# A minibinder against 4,5-dihydroxyphthalate decarboxylase

The starting design is a 72-residue, three-helix minibinder directed at 4,5-dihydroxyphthalate decarboxylase from Alphaproteobacteria.

Target: MTQESNLNLINIYGSDYNYFSEVSGINKDFKLTYNPIGALESFKPVLQNKIFQVNEFSLANYTLMCDRKVDSMMAIPVFLNRAFRHGSLYVNKESDLVHPRDLKNKTVGAKEYTQTAGVWWRGTMIDEYDLHWTEIKWVVSSEQRFDPPAEAAVEMVEGDLEQLVIEGKIDAFLAPTTEDSKKKSSDQKLRPLFPNTEEIERDYFSRTGIYPLNHAMVIHKQCLSDYPTLPKVLFDAFSSSKKEFYNQNGIYSPWGEKIEYDPIQFGLTNKNTKVIETLLRYLFEQKFISKIPNLESLFVEGSKDFID

Starting design: PMSLAELEAFLRFLQRNGRNAAAAVRIIQRVLRRNEANRDGGDFDNVLSDAEVRRLYRLLERFQRRADDDFD

This is the structural model for those sequences.
């Protein structure tokens, strides 16, 4: 009661990450509450440039907002989502498309052009397969939170992207999953572009060391000003919660092998810096930002010294 | 190859970690496809029960609801 009334109340909003189950609680001068409301709900006040304390946010969207002179937040090097994107392009099961270069002059759909996964997919296709995003006819099915670059010549399409590919009205679409995947294998009408996504992901990772980062923790500058020690407290709380989860459950690779290393290490490590710099280059090359920012300028001062 | 027990531990790890829901869907689908092939080919020592198959479809549905968060 008395001790609790002297604590600074900090609300953190993000997705339901099970390894953060031990973040909530008293930690130094703070009472931390992790609210697992989902990424898109956590993104809303950030995208609207409203007051918040600490939220999960898209690293790509954050960088784009900084380029657009939104100066209300800083990132903390707690990284809240990683995924390979090689398997995110779906084609009609009967399609003869089997390689990214087959997508030249084909029509590819996305919900929103600026989604972080799309930035990673397009950049990876250039780096790995020499397929440039201007060689693709882009269509989108939703209102765009950020205008696509004019060079992409993006057009709006009505209807469900998955159904449009099934019907042969467009050639492919980017998505995390499909409703089609819930069907028995013999009933499925879609497939990933690549016939063996796991082998391609393993080869990509073994050569590049890149496990793509999508989201990071962001802190509003008012909250940072009020609580200058909070970023370190948060970093340590999240790191400790993750390590406790590992201690109880083991650690698994992205492909299901039990491993002895942390595949999602936090902090501005050499490996994470390479991944983030790759994303920044992709944003620049795809015309989302006007210049590549200094990576450290995106993160809270002093946070380069945080160790996970 | 991954046993069913190992798969369930890994899926609980992914579900509890909340990372890469799309990878979870792909892995569940691979297991379901392998089960279909084993059943069709008469390898009944390596087939899943109907209850286990239903559980995997429920897990698919749960991971799909989270996968949109991954894409942003």
């Amino acid at each position: 009661m008395t001790q609790e009334s002297n604590l600074n109340l900090i609300n953190i909003y993000g997705s339901d990450y099970n390894y953060f189950s031990e973040v909530s609680g008293i930690n130094k001068d703070f009472k931390l509450t992790y609210n697992p409301i989902g990424a898109l709900e956590s993104f809303k006040p950030v995208l609207q440039n409203k007051i918040f304390q600490v939220n999960e946010f898209s690293l790509a969207n954050y960088t784009l907002m900084c380029d657009r002179k939104v100066d209300s937040m800083m990132a903390i090097p707690v990284f809240l989502n990683r995924a390979f994107r090689h398997g995110s392009l779906y084609v009609n099961k009967e399609s003869d498309l089997v390689h990214p270069r087959d997508l030249k002059n084909k029509t590819v759909g996305a919900k929103e052009y600026t989604q972080t996964a799309g930035v990673w997919w397009r950049g990876t296709m250039i780096d790995e397969y020499d397929l440039h995003w201007t060689e693709i006819k882009w269509v989108v099915s939703s209102e765009q939170r950020f205008d696509p670059p004019a060079e992409a010549a993006v057009e709006m399409v009505e209807g469900d992207l998955e159904q449009l590919v099934i019907e042969g009205k467009i050639d492919a679409f980017l998505a995390p999953t499909t409703e089609d995947s819930k069907k028995k294998s013999s009933d499925q009408k879609l497939r990933p572009l690549f016939p063996n996504t796991e082998e391609i992901e393993r080869d990509y990772f073994s050569r590049t060391g890149i496990y793509p980062l999508n989201h990071a923790m962001v802190i509003h500058k008012q909250c940072l000003s009020d609580y200058p020690t909070l970023p370190k407290v948060l970093f340590d709380a999240f790191s400790s919660s993750k390590k406790e989860f590992y201690n109880q459950n083991g650690i698994y690779s992205p492909w299901g092998e039990k491993i002895e290393y942390d595949p999602i290490q936090f902090g501005l490590t050499n490996k994470n810096t390479k991944v983030i710099e790759t994303l920044l280059r992709y944003l620049f090359e795809q015309k989302f930002i006007s210049k590549i920012p200094n990576l450290e300028s995106l993160f809270v001062e002093g946070s380069k010294d945080f160790i996970d | 190859p991954m046993s069913l027990a190992e798969l369930e531990a890994f899926l609980r790890f992914l579900q509890r970690n909340g990372r890469n829901a799309a990878a979870a869907v792909r892995i569940i689908q691979r297991v379901l496809r392998r089960n279909e092939a084993n059943r069709d080919g008469g390898d009944f020592d390596n087939v899943l029960s109907d209850a286990e198959v239903r559980r995997l479809y429920r897990l698919l549905e749960r991971f799909q609801r989270r996968a949109d968060d991954d894409f942003d």

Helix 1 lies against the target's N18, F245 and Y252, helix 2 runs past its S181 and E198, and the end of helix 3 reaches its Q115 and P176. All structures and binding effects here are model predictions, and experiments could differ. Each trial swaps binder residues in the parent, the best design so far.

## Helix 2 and neighbouring contacts

Trial 1 is A23->Y/D69->E. A23, in helix 2, grazes target P254, and D69, in helix 3, lies loosely beside target G38 to L40. The variant is predicted to perform like the parent. Y23 packs on target P254 and W255 and E69 hydrogen-bonds to the target's A39 backbone, while binder R26 leaves target T197, perhaps offsetting them.

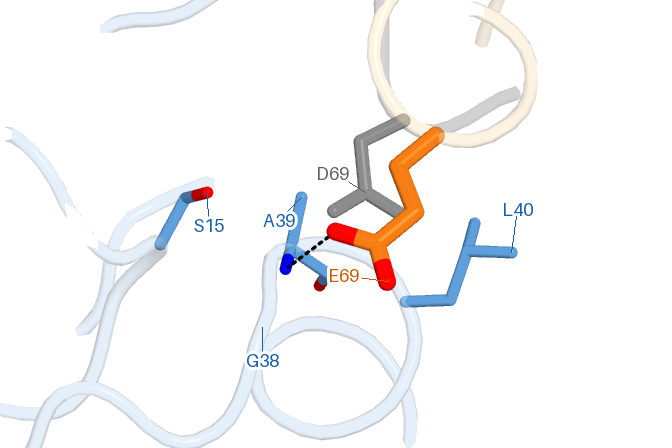
D69->E beside target S15, G38, A39 and L40, with the old side chain gray, the new one orange and target residues blue. In every panel, a dashed line is a polar contact in that particular model; a bond that most other predictions lack is treated as absent in the text.

Trial 2, E61->D, shortens a helix 3 acid that brushes target K182. Binding is expected to be unaffected. D61 forms a salt bridge with that lysine, which may add little because water competes for both charges.

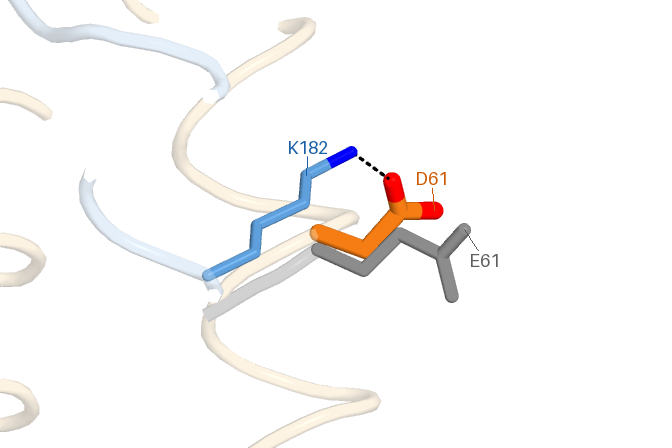
E61->D beside target K182.

Trial 3 is R16->V/N20->F/R66->H. R16, in helix 1, hydrogen-bonds through its backbone to target N18; N20, in the following loop, skims target R82 and Y211; and R66, in helix 3, bonds to the target's D16 backbone. The computed binding call is no change. None of the replacements makes a firm contact, but a new salt bridge from binder D68 to target K111 may compensate.

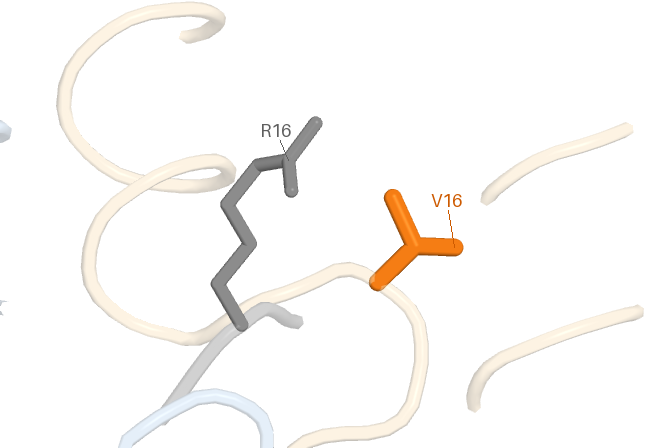
R16->V, with the old binder laid onto the new pose and no target residue close enough to draw.

Trial 4, R33->E, reverses a helix 2 charge resting on target S185. The modelled binder holds the target just as firmly. E33 rests on the same serine, a contact apparently indifferent to charge.

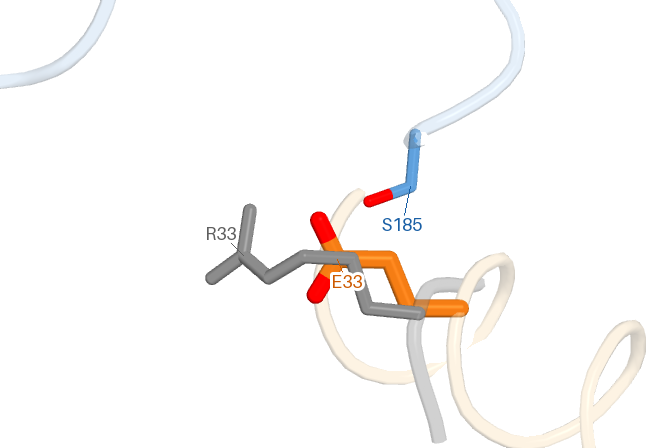
R33->E beside target S185.

Trial 5 is R30->K/D69->N. R30, in helix 2, pairs with target E198, and D69 lies near target A39. Predicted performance matches the parent's. K30 keeps the salt bridge and N69 packs on target A39, so the chemistry is largely preserved.

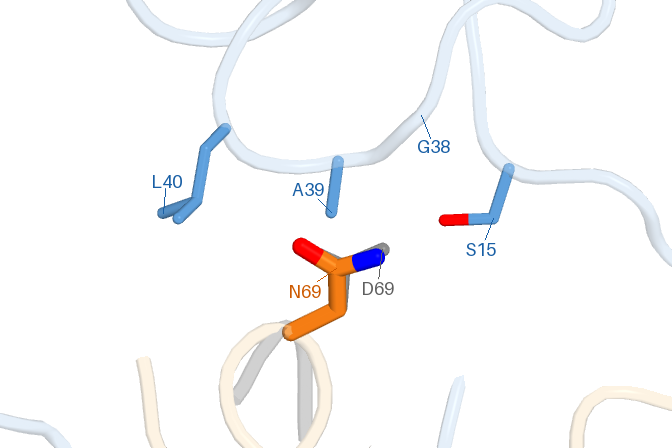
D69->N beside target S15, G38, A39 and L40.

## The C-terminal end and accompanying positions

Trial 6 is N20->Y/D70->K/F71->K. N20 has only glancing contacts, D70 hydrogen-bonds to target N81 and R85, and F71 nestles among target R85, S88, Q115, A117 and L174 to P176. Interaction is predicted to be disfavoured. No reliable pose emerges. Lysine may suit the ring's enclosed site poorly, though the three swaps cannot be separated.

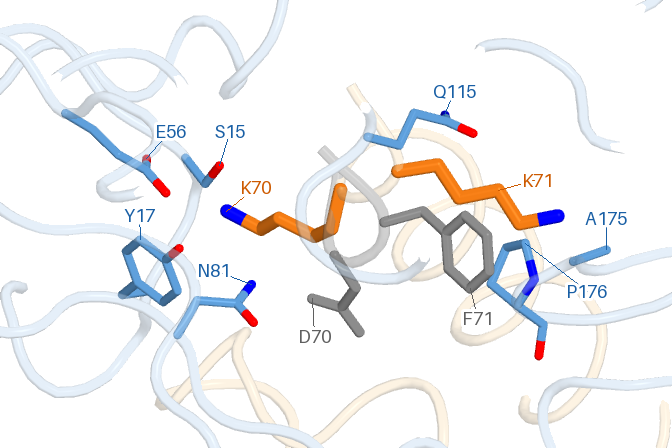
F71->K and D70->K, laid onto the earlier design's pose, near target Y17, N81, Q115, A175 and P176.

Trial 7, Y57->F/F71->R, alters the same phenylalanine and a helix 3 tyrosine that grazes target K182 and K184. The predicted call is a loss. The binder's placement is again uncertain. Since Y57->F removes only a hydroxyl, putting a charge in place of F71 is the likelier cause.

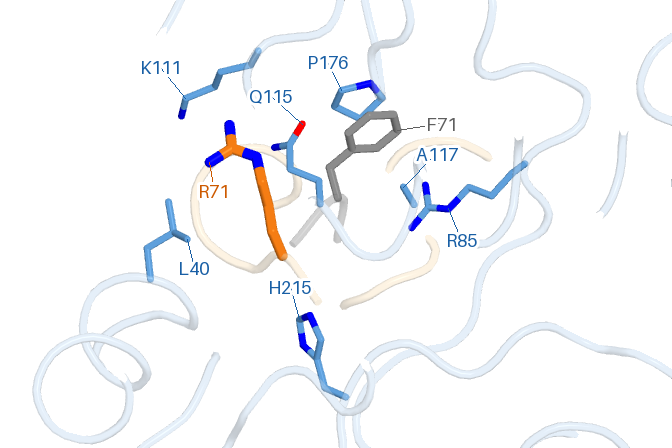
F71->R, laid onto the earlier design's pose, near target R85, K111, Q115, A117 and P176.

Trial 8 is R16->G/A23->Y/D72->Q. R16 bonds to target N18, A23 grazes target P254, and the terminal D72 packs on target L40 and F43 and pairs with target R145. The binder is predicted to hold the target more firmly, and this variant becomes the parent. G16 makes backbone hydrogen bonds with target Y17 and N18, Y23 meets target E198 and W255, and Q72 replaces the salt bridge with hydrogen bonds to target R145 and T116. Glycine may let the backbones fit more closely, but no swap is isolated.

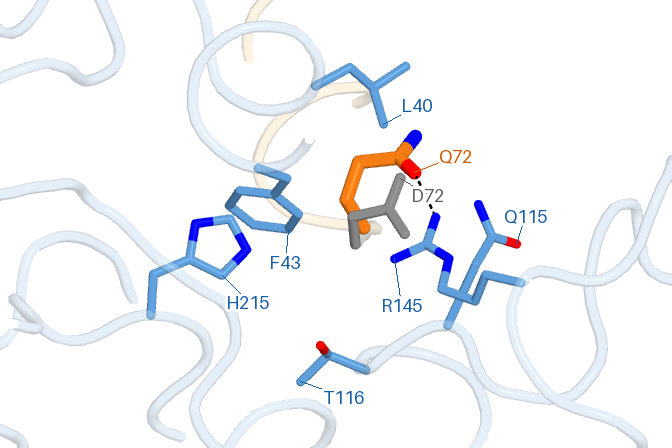
D72->Q among target L40, F43, Q115, T116 and R145.

## The loop after helix 1

Trial 9, R19->H, replaces a loop residue that bonds to the target's Y252 backbone and packs on its I264. The variant is predicted to outperform the parent and is carried forward. H19 keeps both contacts, adds packing on target Y19, Y211, P254 and P263, and hydrogen-bonds to that Y211. A compact polar ring probably fits this aromatic, proline-rich patch better than a flexible arginine, even though binder M2 and F10 lose contacts.

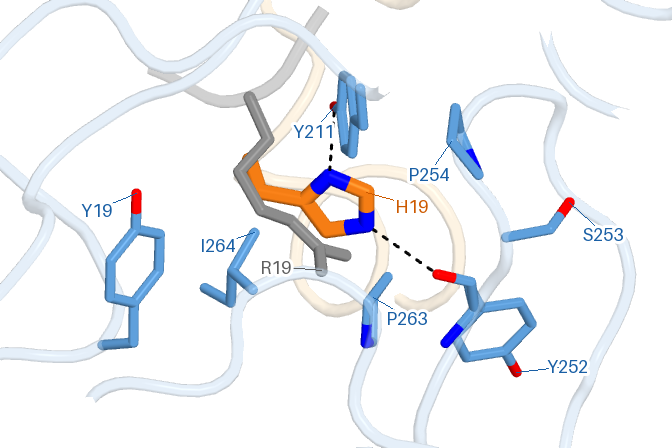
R19->H among target Y19, Y211, Y252, P254, P263 and I264.

## Along helix 3

Trial 10 is Y23->E/F63->Y/F71->I. Y23 lies on target W255, F63 in helix 3 has no lasting target contact, and F71 fills its site near target A117. Interaction is predicted to be strongly disfavoured. The pose shifts, E23 turns to target A83, F84 and Y211, and I71 retains only target P176. Hydrophobicity alone seems insufficient at position 71, although losing Y23 may also contribute.

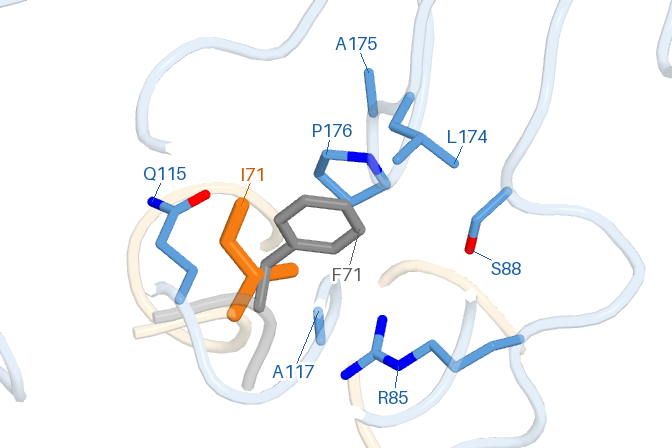
F71->I with target R85, S88, Q115, A117, L174, A175 and P176.

Trial 11, D68->A, trims a side chain that brushes target P176 and T177. The modelled call is no change. A68 still skims that proline, suggesting the acid contributes little in this parent.

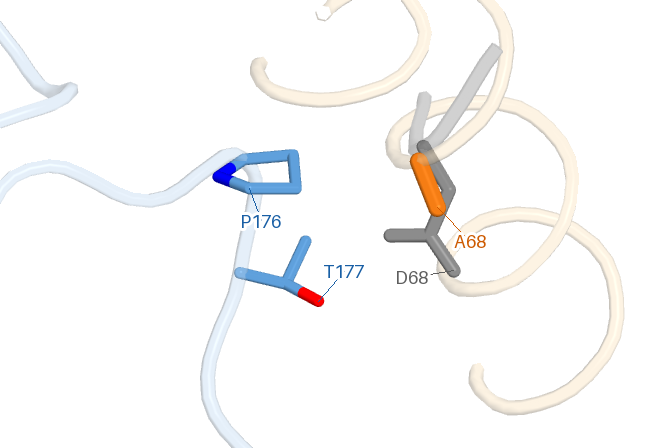
D68->A beside target P176 and T177.

Trial 12 is R62->D/F63->Y/D69->F. R62 pairs with target D16, F63 has no stable partner, and D69 now hydrogen-bonds to target S15 and A39. The binder is expected to hold the target less firmly. The pose moves, the salt bridge disappears, and F69 only grazes target A39. Both the charge reversal and the lost hydrogen bonds are plausible causes.

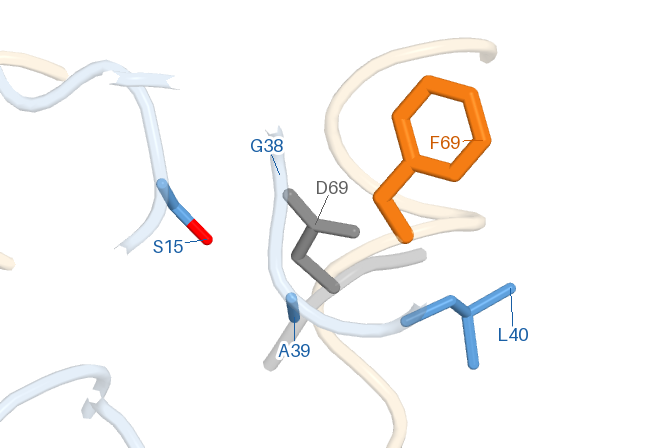
D69->F beside target S15, G38, A39 and L40.

## Around helix 1 and its loop, with position 63

Trial 13, N20->W, enlarges a loop residue that now packs on target P254 and bonds to its backbone. The variant is predicted to underperform the parent. W20 reaches target Y211, P263 and I264, but the pose shifts and binder H19 loses target Y252 and P254. Tryptophan appears to compete for the histidine's patch, which may explain why F20 was tolerated alongside R19 in trial 3.

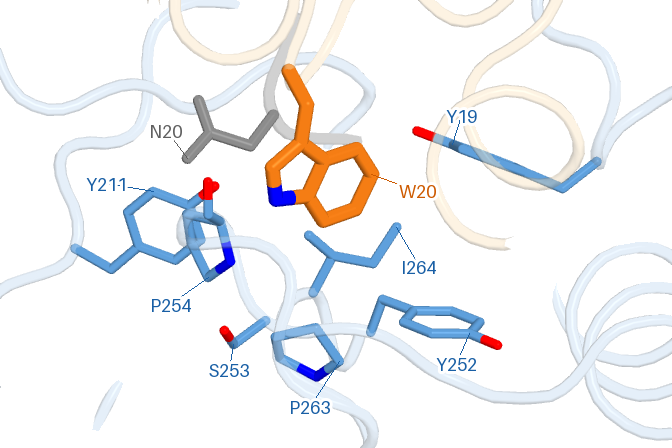
N20->W near target Y211, Y252, P254, P263 and I264.

Trial 14, F63->N, makes a helix 3 position polar where phenylalanine has no persistent target contact. Predicted interaction is unaffected. N63 also finds no partner, and a few contacts lapse elsewhere, including binder Q15 with target N18, at no evident cost.

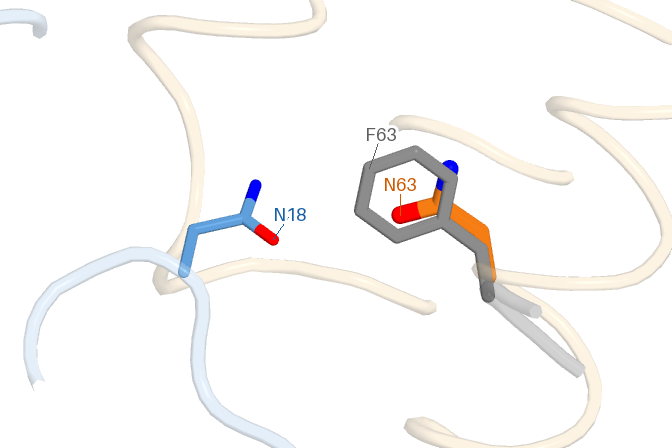
F63->N, with target N18 drawn.

Trial 15 is Q15->R/N17->S, both in helix 1. Q15 bonds through its backbone to target N18 and packs on target F245, while N17 packs on target Y252. The computed call is a gain, and both swaps are kept. R15 only skims the target, the S17 backbone bonds to target Y19, and binder F10 settles on target Y252, P254 and W255. The smaller serine may make room for that ring, but neither swap is tested alone.

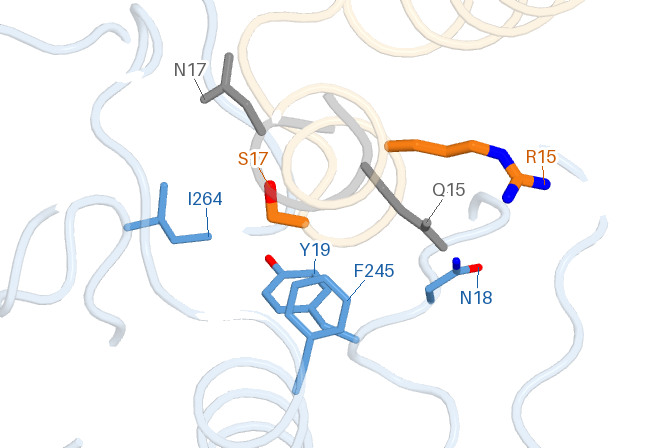
N17->S and Q15->R, with the old binder laid onto the new pose, near target N18, Y19, F245 and I264.

## The interface as a whole

The best design is that of trial 15, carrying Q15->R/R16->G/N17->S/R19->H/A23->Y/D72->Q. It is predicted to bind far better than the starting design, with a confidently modelled interface.

Final design: PMSLAELEAFLRFLRGSGHNAAYAVRIIQRVLRRNEANRDGGDFDNVLSDAEVRRLYRLLERFQRRADDDFQ

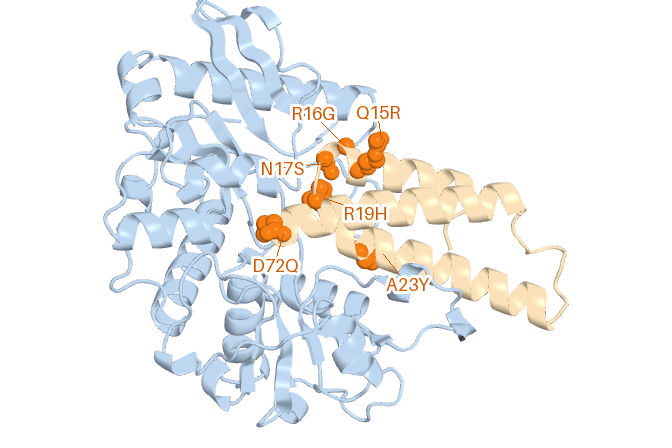
The final complex, with the target pale blue, the binder pale orange and side chains that differ from the start as orange spheres.

The predictions favour phenylalanine at binder position 71, against target Q115, A117 and L174 to P176, and histidine at 19, against target Y211 and I264; only the histidine's benefit is isolated by a single swap. The aromatic binder residues F10, F13 and Y23 cover the target's surface between F245 and G256. Small residues at 16 and 17, whose backbones bond to target N18 and Y19, and glutamine at 72, beside target R145, are favoured as parts of combinations.

The models also favour keeping a small polar residue at binder position 20 next to H19 and a hydrogen-bonding side chain at 69, while 33, 61, 63 and 68 tolerate the swaps tried. They argue against tryptophan at 20 and, from combined swaps only, against lysine, arginine or isoleucine at 71 and an acid at 62 together with phenylalanine at 69.